Biochemist: The site on this S23 ribosomal protein from Bacteroidota mixes aromatic and aliphatic side chains with charges and exposed loop backbone. How does a minibinder cover the greasy parts while satisfying the polar groups?

The target is: MKRFEDLEVYQKAFEFSIKIYKITSSKIFDSNIKNQIQRAVLSIPLNIAEGFELQSNKQFVKFLYISKGSSGEVRSLLRICERLEYLESKNVQELIIESENISKQLSKFINYLKRSEIY

The starting binder is: DIDDLRDAFERHFFDDDDDDDDDEKVFERFAKQLQDYAKKKGGKAAPPLNRALRYLAAGLGTKDKSAAYRFLEALEELRDL

Backbone model:
């Protein structure tokens, strides 16, 4: 049964990954930067899904931390794309905000899971 | 009792009259009630308990309505054990 799709944070990470792929595929010709940001952004929803399939909440939290780290990697790569003028500053700022919102939701989710006595 | 927990959660999450500022305290209280229920069932409830806790955490921690409905479903699974 596919239960991770019901999580809003997964849904946001999934749509964010699609958006990053569309923008970077059409605007970035530097294959090294394009590949790095696309790999990093896919890691966000994929680690949420992988961790959710584990029965242990402690292991789930470990995967959520990986997703949070990947969201930071995406933000760094977006700043690099801005400085290299691969992406317009307006678009970069919107994407940064979206990544920060996902990171905040991951942090709240992690913090509540860790408050469980079973954690 | 699972029915009491369901009613309390529905009132807290879906009723704007409740104090949303105490979501962390509410989470800890509901989590303890779930753990106490699982102990009465002899520990057989571990996987469904873990799923219920994930949905509770997402519902309260990120105001995730979809997770809140899944939490209610997870409570029914716990009752059937």
């Amino acid at each position: 049964m596919k239960r991770f799709e019901d999580l809003e944070v997964y849904q946001k990470a999934f749509e964010f990954s699609i958006k990053i792929y569309k923008i970077t595929s059409s605007k970035i010709f530097d294959s090294n930067i394009k590949n790095q940001i696309q790999r990093a952004v896919l890691s966000i929803p994929l680690n949420i899904a992988e961790g959710f399939e584990l029965q242990s909440n402690k292991q789930f939290v470990k995967f959520l931390y990986i997703s949070k780290g990947s969201s930071g990697e995406v933000r760094s790569l977006l700043r690099i794309c801005e400085r290299l003028e691969y992406l317009e500053s307006k678009n970069v700022q919107e994407l940064i905000i979206e990544s920060e919102n996902i990171s905040k939701q991951l942090s709240k989710f992690i913090n509540y899971l860790k408050r469980s006595e079973i954690y | 009792d699972i029915d009491d927990l369901r009613d309390a959660f529905e009132r807290h999450f879906f009723d704007d009259d409740d104090d949303d500022d105490d979501d962390e305290k509410v989470f800890e209280r509901f989590a303890k009630q779930l753990q106490d229920y699982a102990k009465k069932k002899g520990g057989k409830a571990a996987p469904p308990l873990n799923r219920a806790l994930r949905y509770l955490a997402a519902g309260l921690g990120t105001k995730d309505k979809s997770a809140a409905y899944r939490f209610l479903e997870a409570l029914e699974e716990l009752r059937d054990l």

Structural biologist: It begins with its third helix across the site, flanked by its second and fourth. Every structure and outcome here is computed, not measured. Each design is made from the incumbent, the best so far, and compared with it.

Biochemist: What does E28D + N50T do?

Structural biologist: It underperforms badly in silico. Binder E28 forms a salt bridge with target R115, while binder N50 hydrogen-bonds to the target's Q55 backbone and rests against its N57. Both replacements may lack the reach, but there is no reliable pose to check.

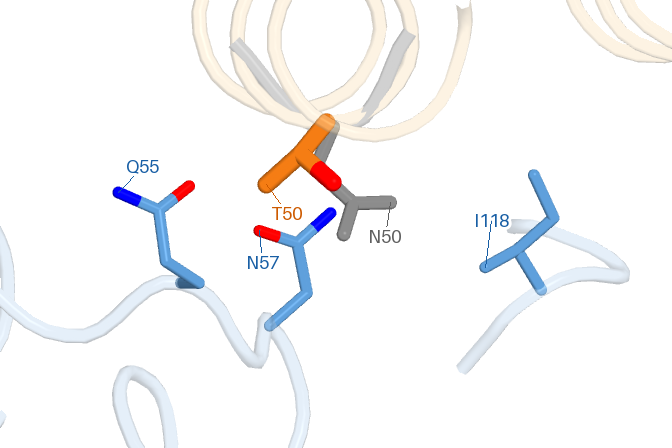
N50T overlaid on the earlier pose near target Q55, N57 and I118, with the old side chain gray, the new one orange and target residues blue. These views use one predicted model apiece and draw its polar contacts as dashes; a bond that most other predictions lack is treated as absent in the text.

Biochemist: And R54F + Y55E?

Structural biologist: That comes out far behind in the prediction. Binder R54 hydrogen-bonds to target loop backbone, which phenylalanine's side chain cannot do. Binder Y55 lies against target R3, L7 and F52, a partly greasy patch that may disfavor glutamate. Either mutation could be responsible.

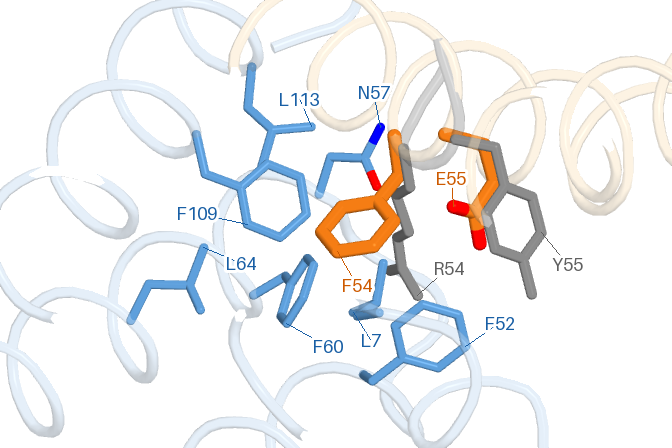
R54F + Y55E overlaid on the earlier pose, with target L7, F52, N57 and F60.

Biochemist: How about L53V + D64Y?

Structural biologist: The pair is predicted to be very harmful. Binder L53 touches target S116 and I118, and binder D64, in a loop, hydrogen-bonds to the target's E8 backbone. Valine may fall short, or tyrosine may not fit that polar contact.

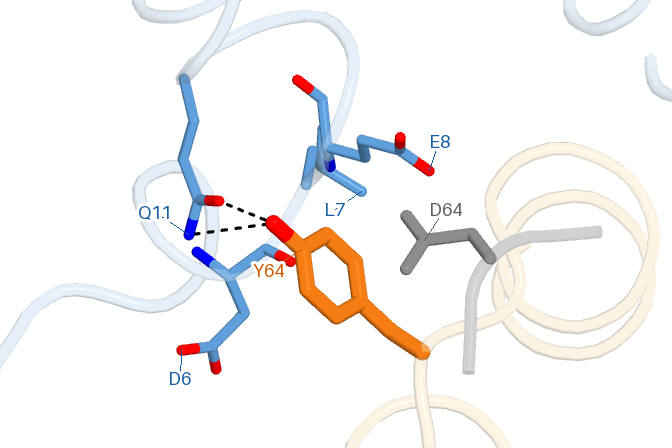
D64Y beside target D6, L7, E8 and Q11.

Biochemist: What happens with Q35R + A46K?

Structural biologist: It outperforms the start in silico and becomes the incumbent. In helix 2, binder Q35 leans on target I118, whereas R35 hydrogen-bonds to the target's S116 backbone. Binder position 46 has no lasting contact before or after. The new bond may help, as may extra positive charge on an acidic binder, but neither mutation is tested alone.

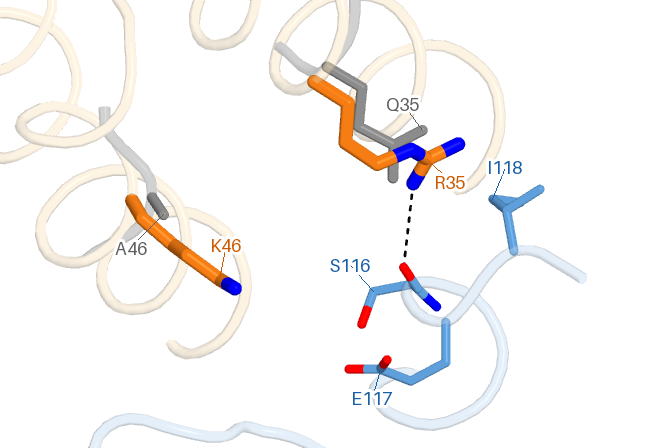
Q35R + A46K with target S116, E117 and I118.

Biochemist: What about E28Q + L53Q?

Structural biologist: This design is predicted to bind more weakly. Binder Q28 only grazes target R115, losing the salt bridge. Binder Q53 keeps contact with target S116, adds I118 and hydrogen-bonds to N57, but binder D23 and E24 lose hold of target Y112. The losses apparently outweigh the gains.

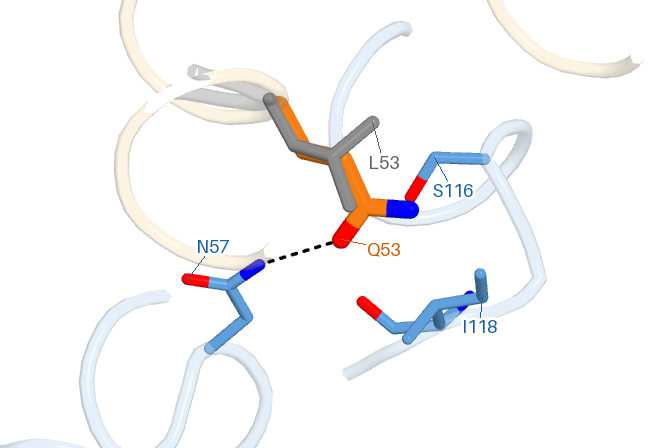
L53Q among target N57, S116 and I118.

Biochemist: And N50D + G61P?

Structural biologist: It falls far behind in the prediction. Aspartate cannot donate binder N50's hydrogen bond to the target's Q55 backbone. Binder G61 only brushes target K108 and Y112, but proline there could distort helix 3.

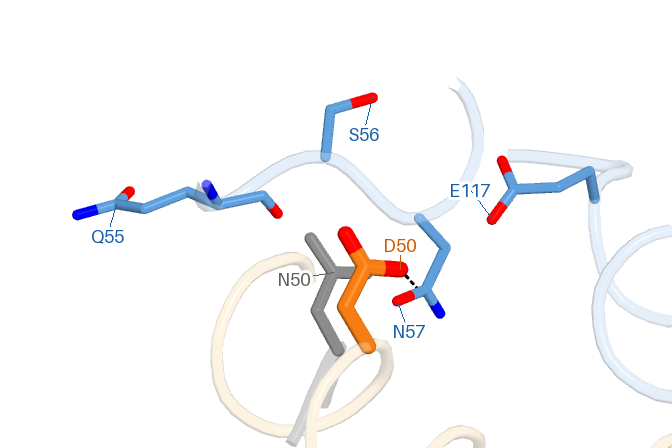
N50D near target Q55, S56, N57 and E117.

Biochemist: What does R54Q do alone?

Structural biologist: Predicted binding is much weaker. Binder R54 hydrogen-bonds to the target's N57 and to the backbone of its F52, L54 and Q55, while lying against its F52, F60 and L113. Glutamine, shorter and neutral, probably cannot span that network.

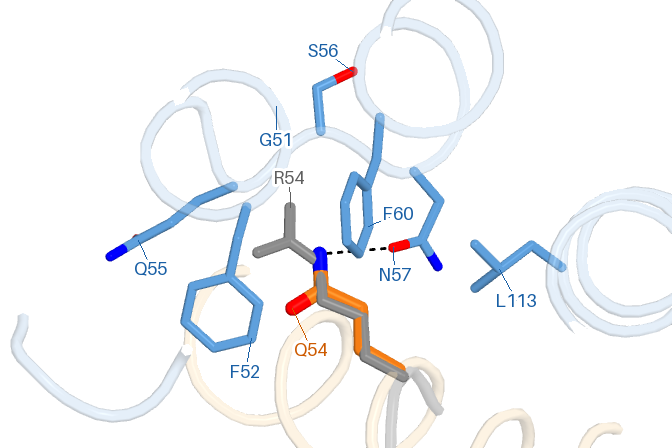
R54Q with target F52, Q55, N57, F60 and L113.

Biochemist: How does F27N + R54K fare?

Structural biologist: It underperforms severely in silico. Binder F27 covers target Y112, R115 and S116, and asparagine gives up that ring. Lysine keeps the charge at binder position 54 but lacks arginine's flat array of donors. Either loss could matter.

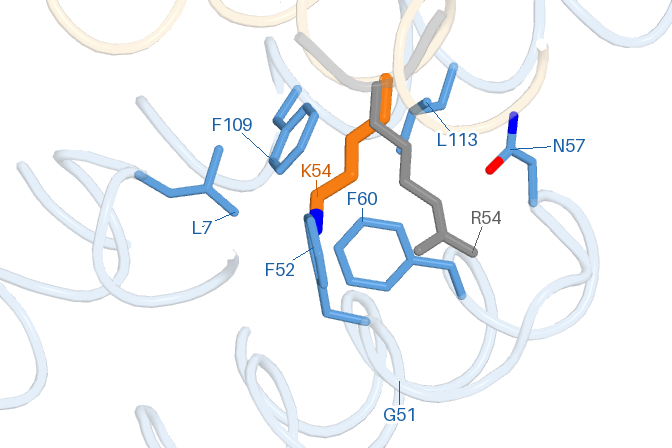
R54K overlaid on the earlier pose, near target F52, N57, F60 and L113.

Biochemist: And P47H + A57W?

Structural biologist: Together they are predicted to be very harmful. Binder P47 hardly reaches target Q55, but binder A57 nestles against target F109, Y112 and L113. Crowding by tryptophan is plausible, though histidine may contribute.

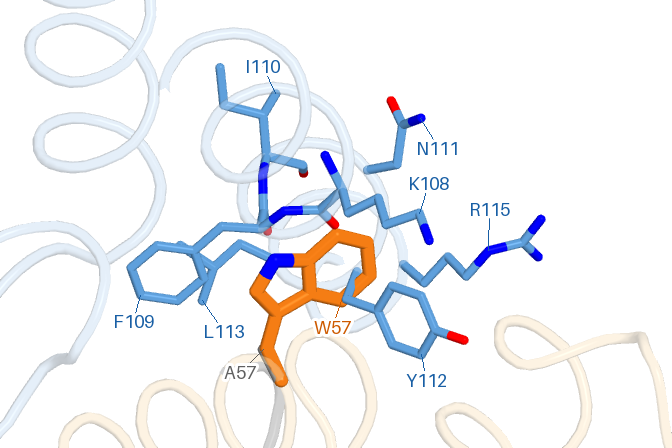
A57W overlaid on the earlier pose, beside target F109, Y112 and L113.

Biochemist: What about R54H?

Structural biologist: The prediction puts it far behind. Histidine is shorter and mostly neutral, so it probably cannot reach the several target backbone groups that arginine ties together.

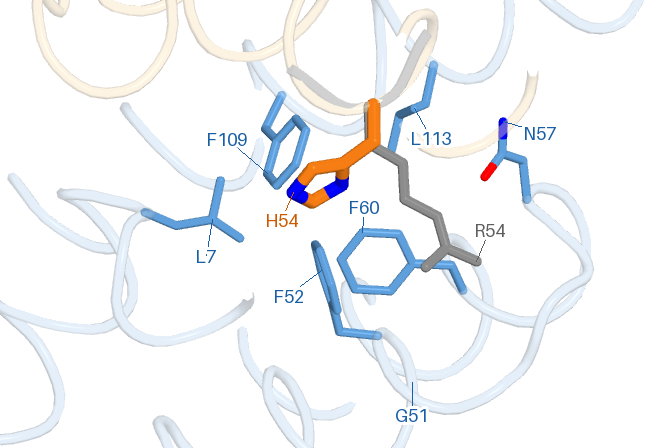
R54H overlaid on the earlier pose, among target F52, N57, F60 and L113.

Biochemist: What comes of Y55H + A57T?

Structural biologist: Much weaker binding is predicted. Histidine offers less surface than binder Y55 to target R3 and F52. Branched threonine may crowd the spot against target F109, Y112 and L113, and suits a helix less than alanine does. Their effects cannot be separated.

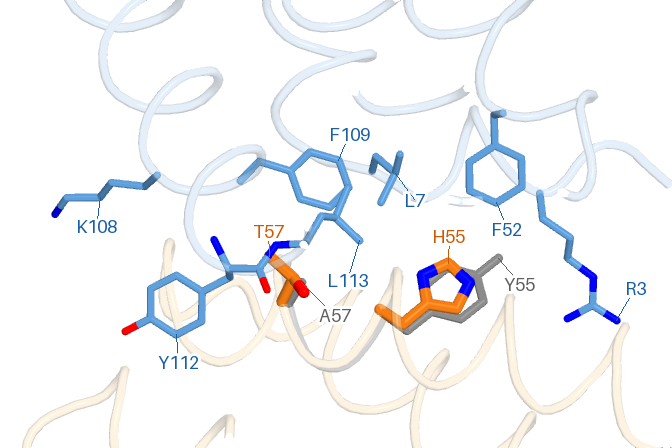
Y55H + A57T overlaid on the earlier pose, with target R3, F52, F109 and Y112.

Biochemist: And R54N?

Structural biologist: It underperforms by a wide margin in silico. Asparagine can donate hydrogen bonds, but presumably stops short of the target loop and leaves target F60 and L113 less covered.

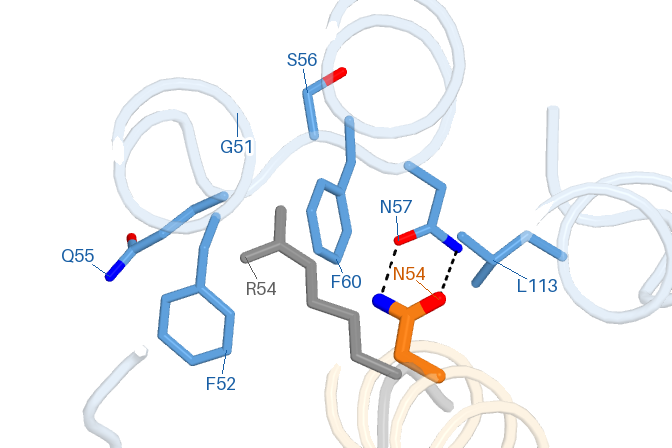
R54N near target F52, Q55, N57 and F60.

Biochemist: How about L60P?

Structural biologist: That mutation is predicted to be highly harmful. Binder L60 rests on target Y112. Proline removes both the leucine and a backbone hydrogen bond donor in helix 3, so packing or helix shape could suffer.

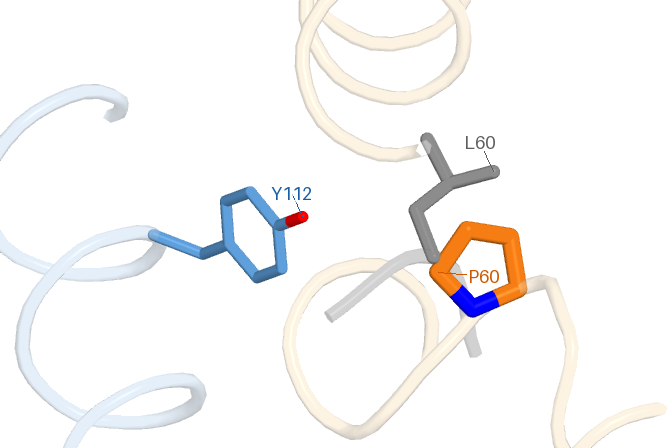
L60P beside target Y112.

Biochemist: What does D64S do?

Structural biologist: It comes out far behind in the prediction. Binder D64 sits near the like charge of target E8, yet touches that residue and hydrogen-bonds to its backbone. That bond may be worth more than relief from repulsion, though the serine design has no dependable pose to confirm it.

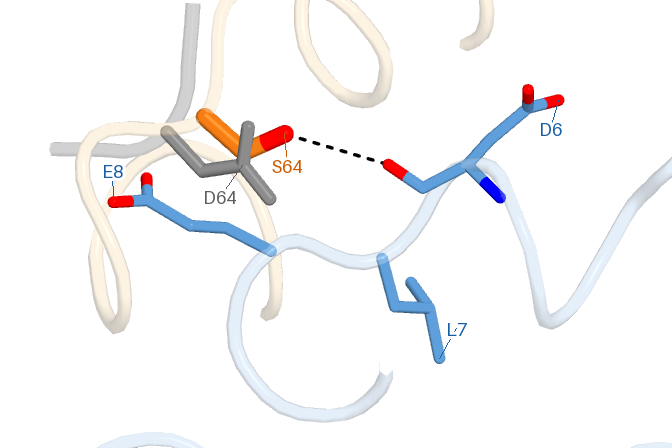
D64S with target D6, L7 and E8.

Biochemist: And R51F?

Structural biologist: It is predicted to bind more tightly and becomes the incumbent. Binder R51, in helix 3, has no stable contact, whereas F51 settles against target K2 and F52. Binder P47 also closes onto target Q55, though binder E73 loses a salt bridge to target R3. Added nonpolar contact probably explains the gain.

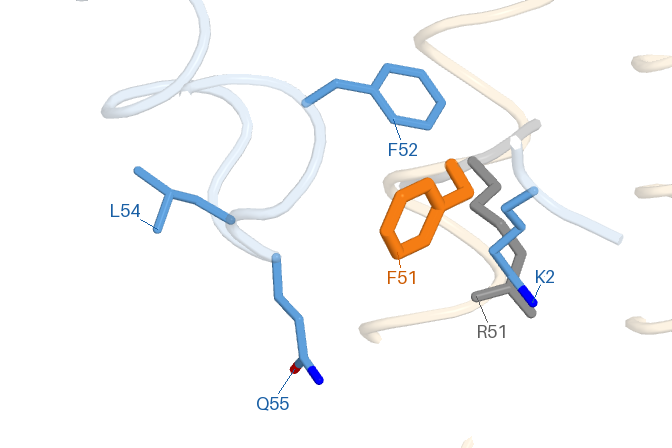
R51F near target K2, F52, L54 and Q55.

Biochemist: What about E24K + L49Y?

Structural biologist: The pair is predicted to be harmless, with no gain, so the incumbent stays. Binder K24 still lies against target Y112 and R115, but trades the R115 salt bridge for neighboring like charges. Binder position 49 makes no steady contact either way. Packing may matter more than charge at position 24.

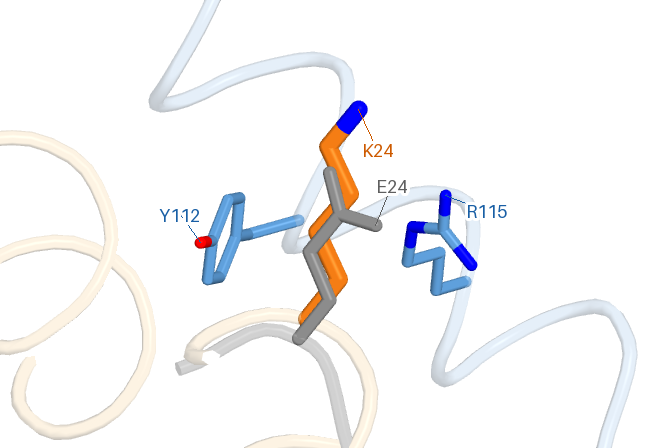
E24K beside target Y112 and R115.

Biochemist: And P47T + L49Y?

Structural biologist: It comes out about level in the prediction and is not kept. Binder T47 keeps contact with target Q55 and adds a hydrogen bond to it, binder F51 also reaches Q55, and binder Y49 meets target Y119. Binder F27 loses target R115. The contacts do not clearly explain the tie.

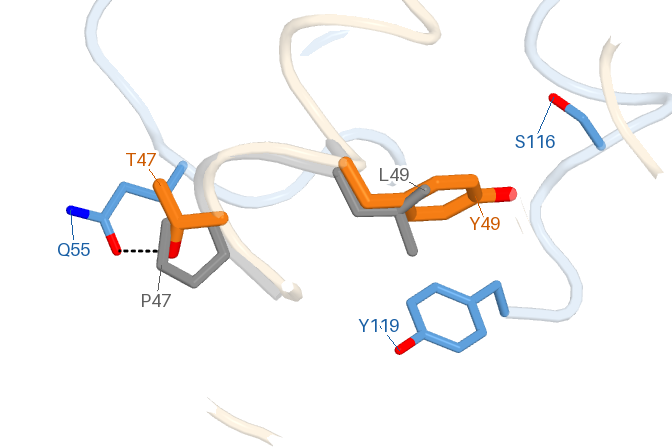
P47T + L49Y with target Q55, S116 and Y119.

Biochemist: Which design is best overall?

Structural biologist: The one carrying Q35R + A46K + R51F, which far outperforms the start in silico and has a confidently predicted interface.

Its sequence is: DIDDLRDAFERHFFDDDDDDDDDEKVFERFAKQLRDYAKKKGGKAKPPLNFALRYLAAGLGTKDKSAAYRFLEALEELRDL

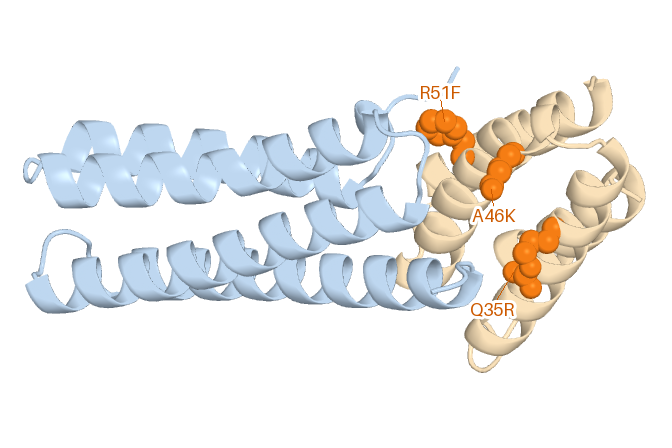
The final complex, with the target pale blue, the binder pale orange and the Q35R + A46K + R51F side chains as orange spheres.

Biochemist: So what does this target want from a binder?

Structural biologist: The predictions favor an intact helix 3 with arginine at position 54, bonding to target loop backbone beside target F52 and F60. Every design replacing it falls far behind. They also favor phenylalanine at binder position 51, against target K2 and F52, and aspartate at binder position 64, on the target's E8 backbone.

Paired mutations give less certain support to the rest of the binder: aromatics at 27 and 55, a small alanine at 57, asparagine at 50, leucine at 53 and glutamate at 28 facing target R115. Binder R35 and K46 are favored together, although neither holds a steady contact in the final complex. Binder positions 24, 47 and 49 appear to tolerate some change.

The predictions argue against proline in place of binder L60 and, more tentatively, against proline at 61 or bulk at 57. They also caution against removing an apparently repulsive charge before checking whether it bonds to the target's backbone.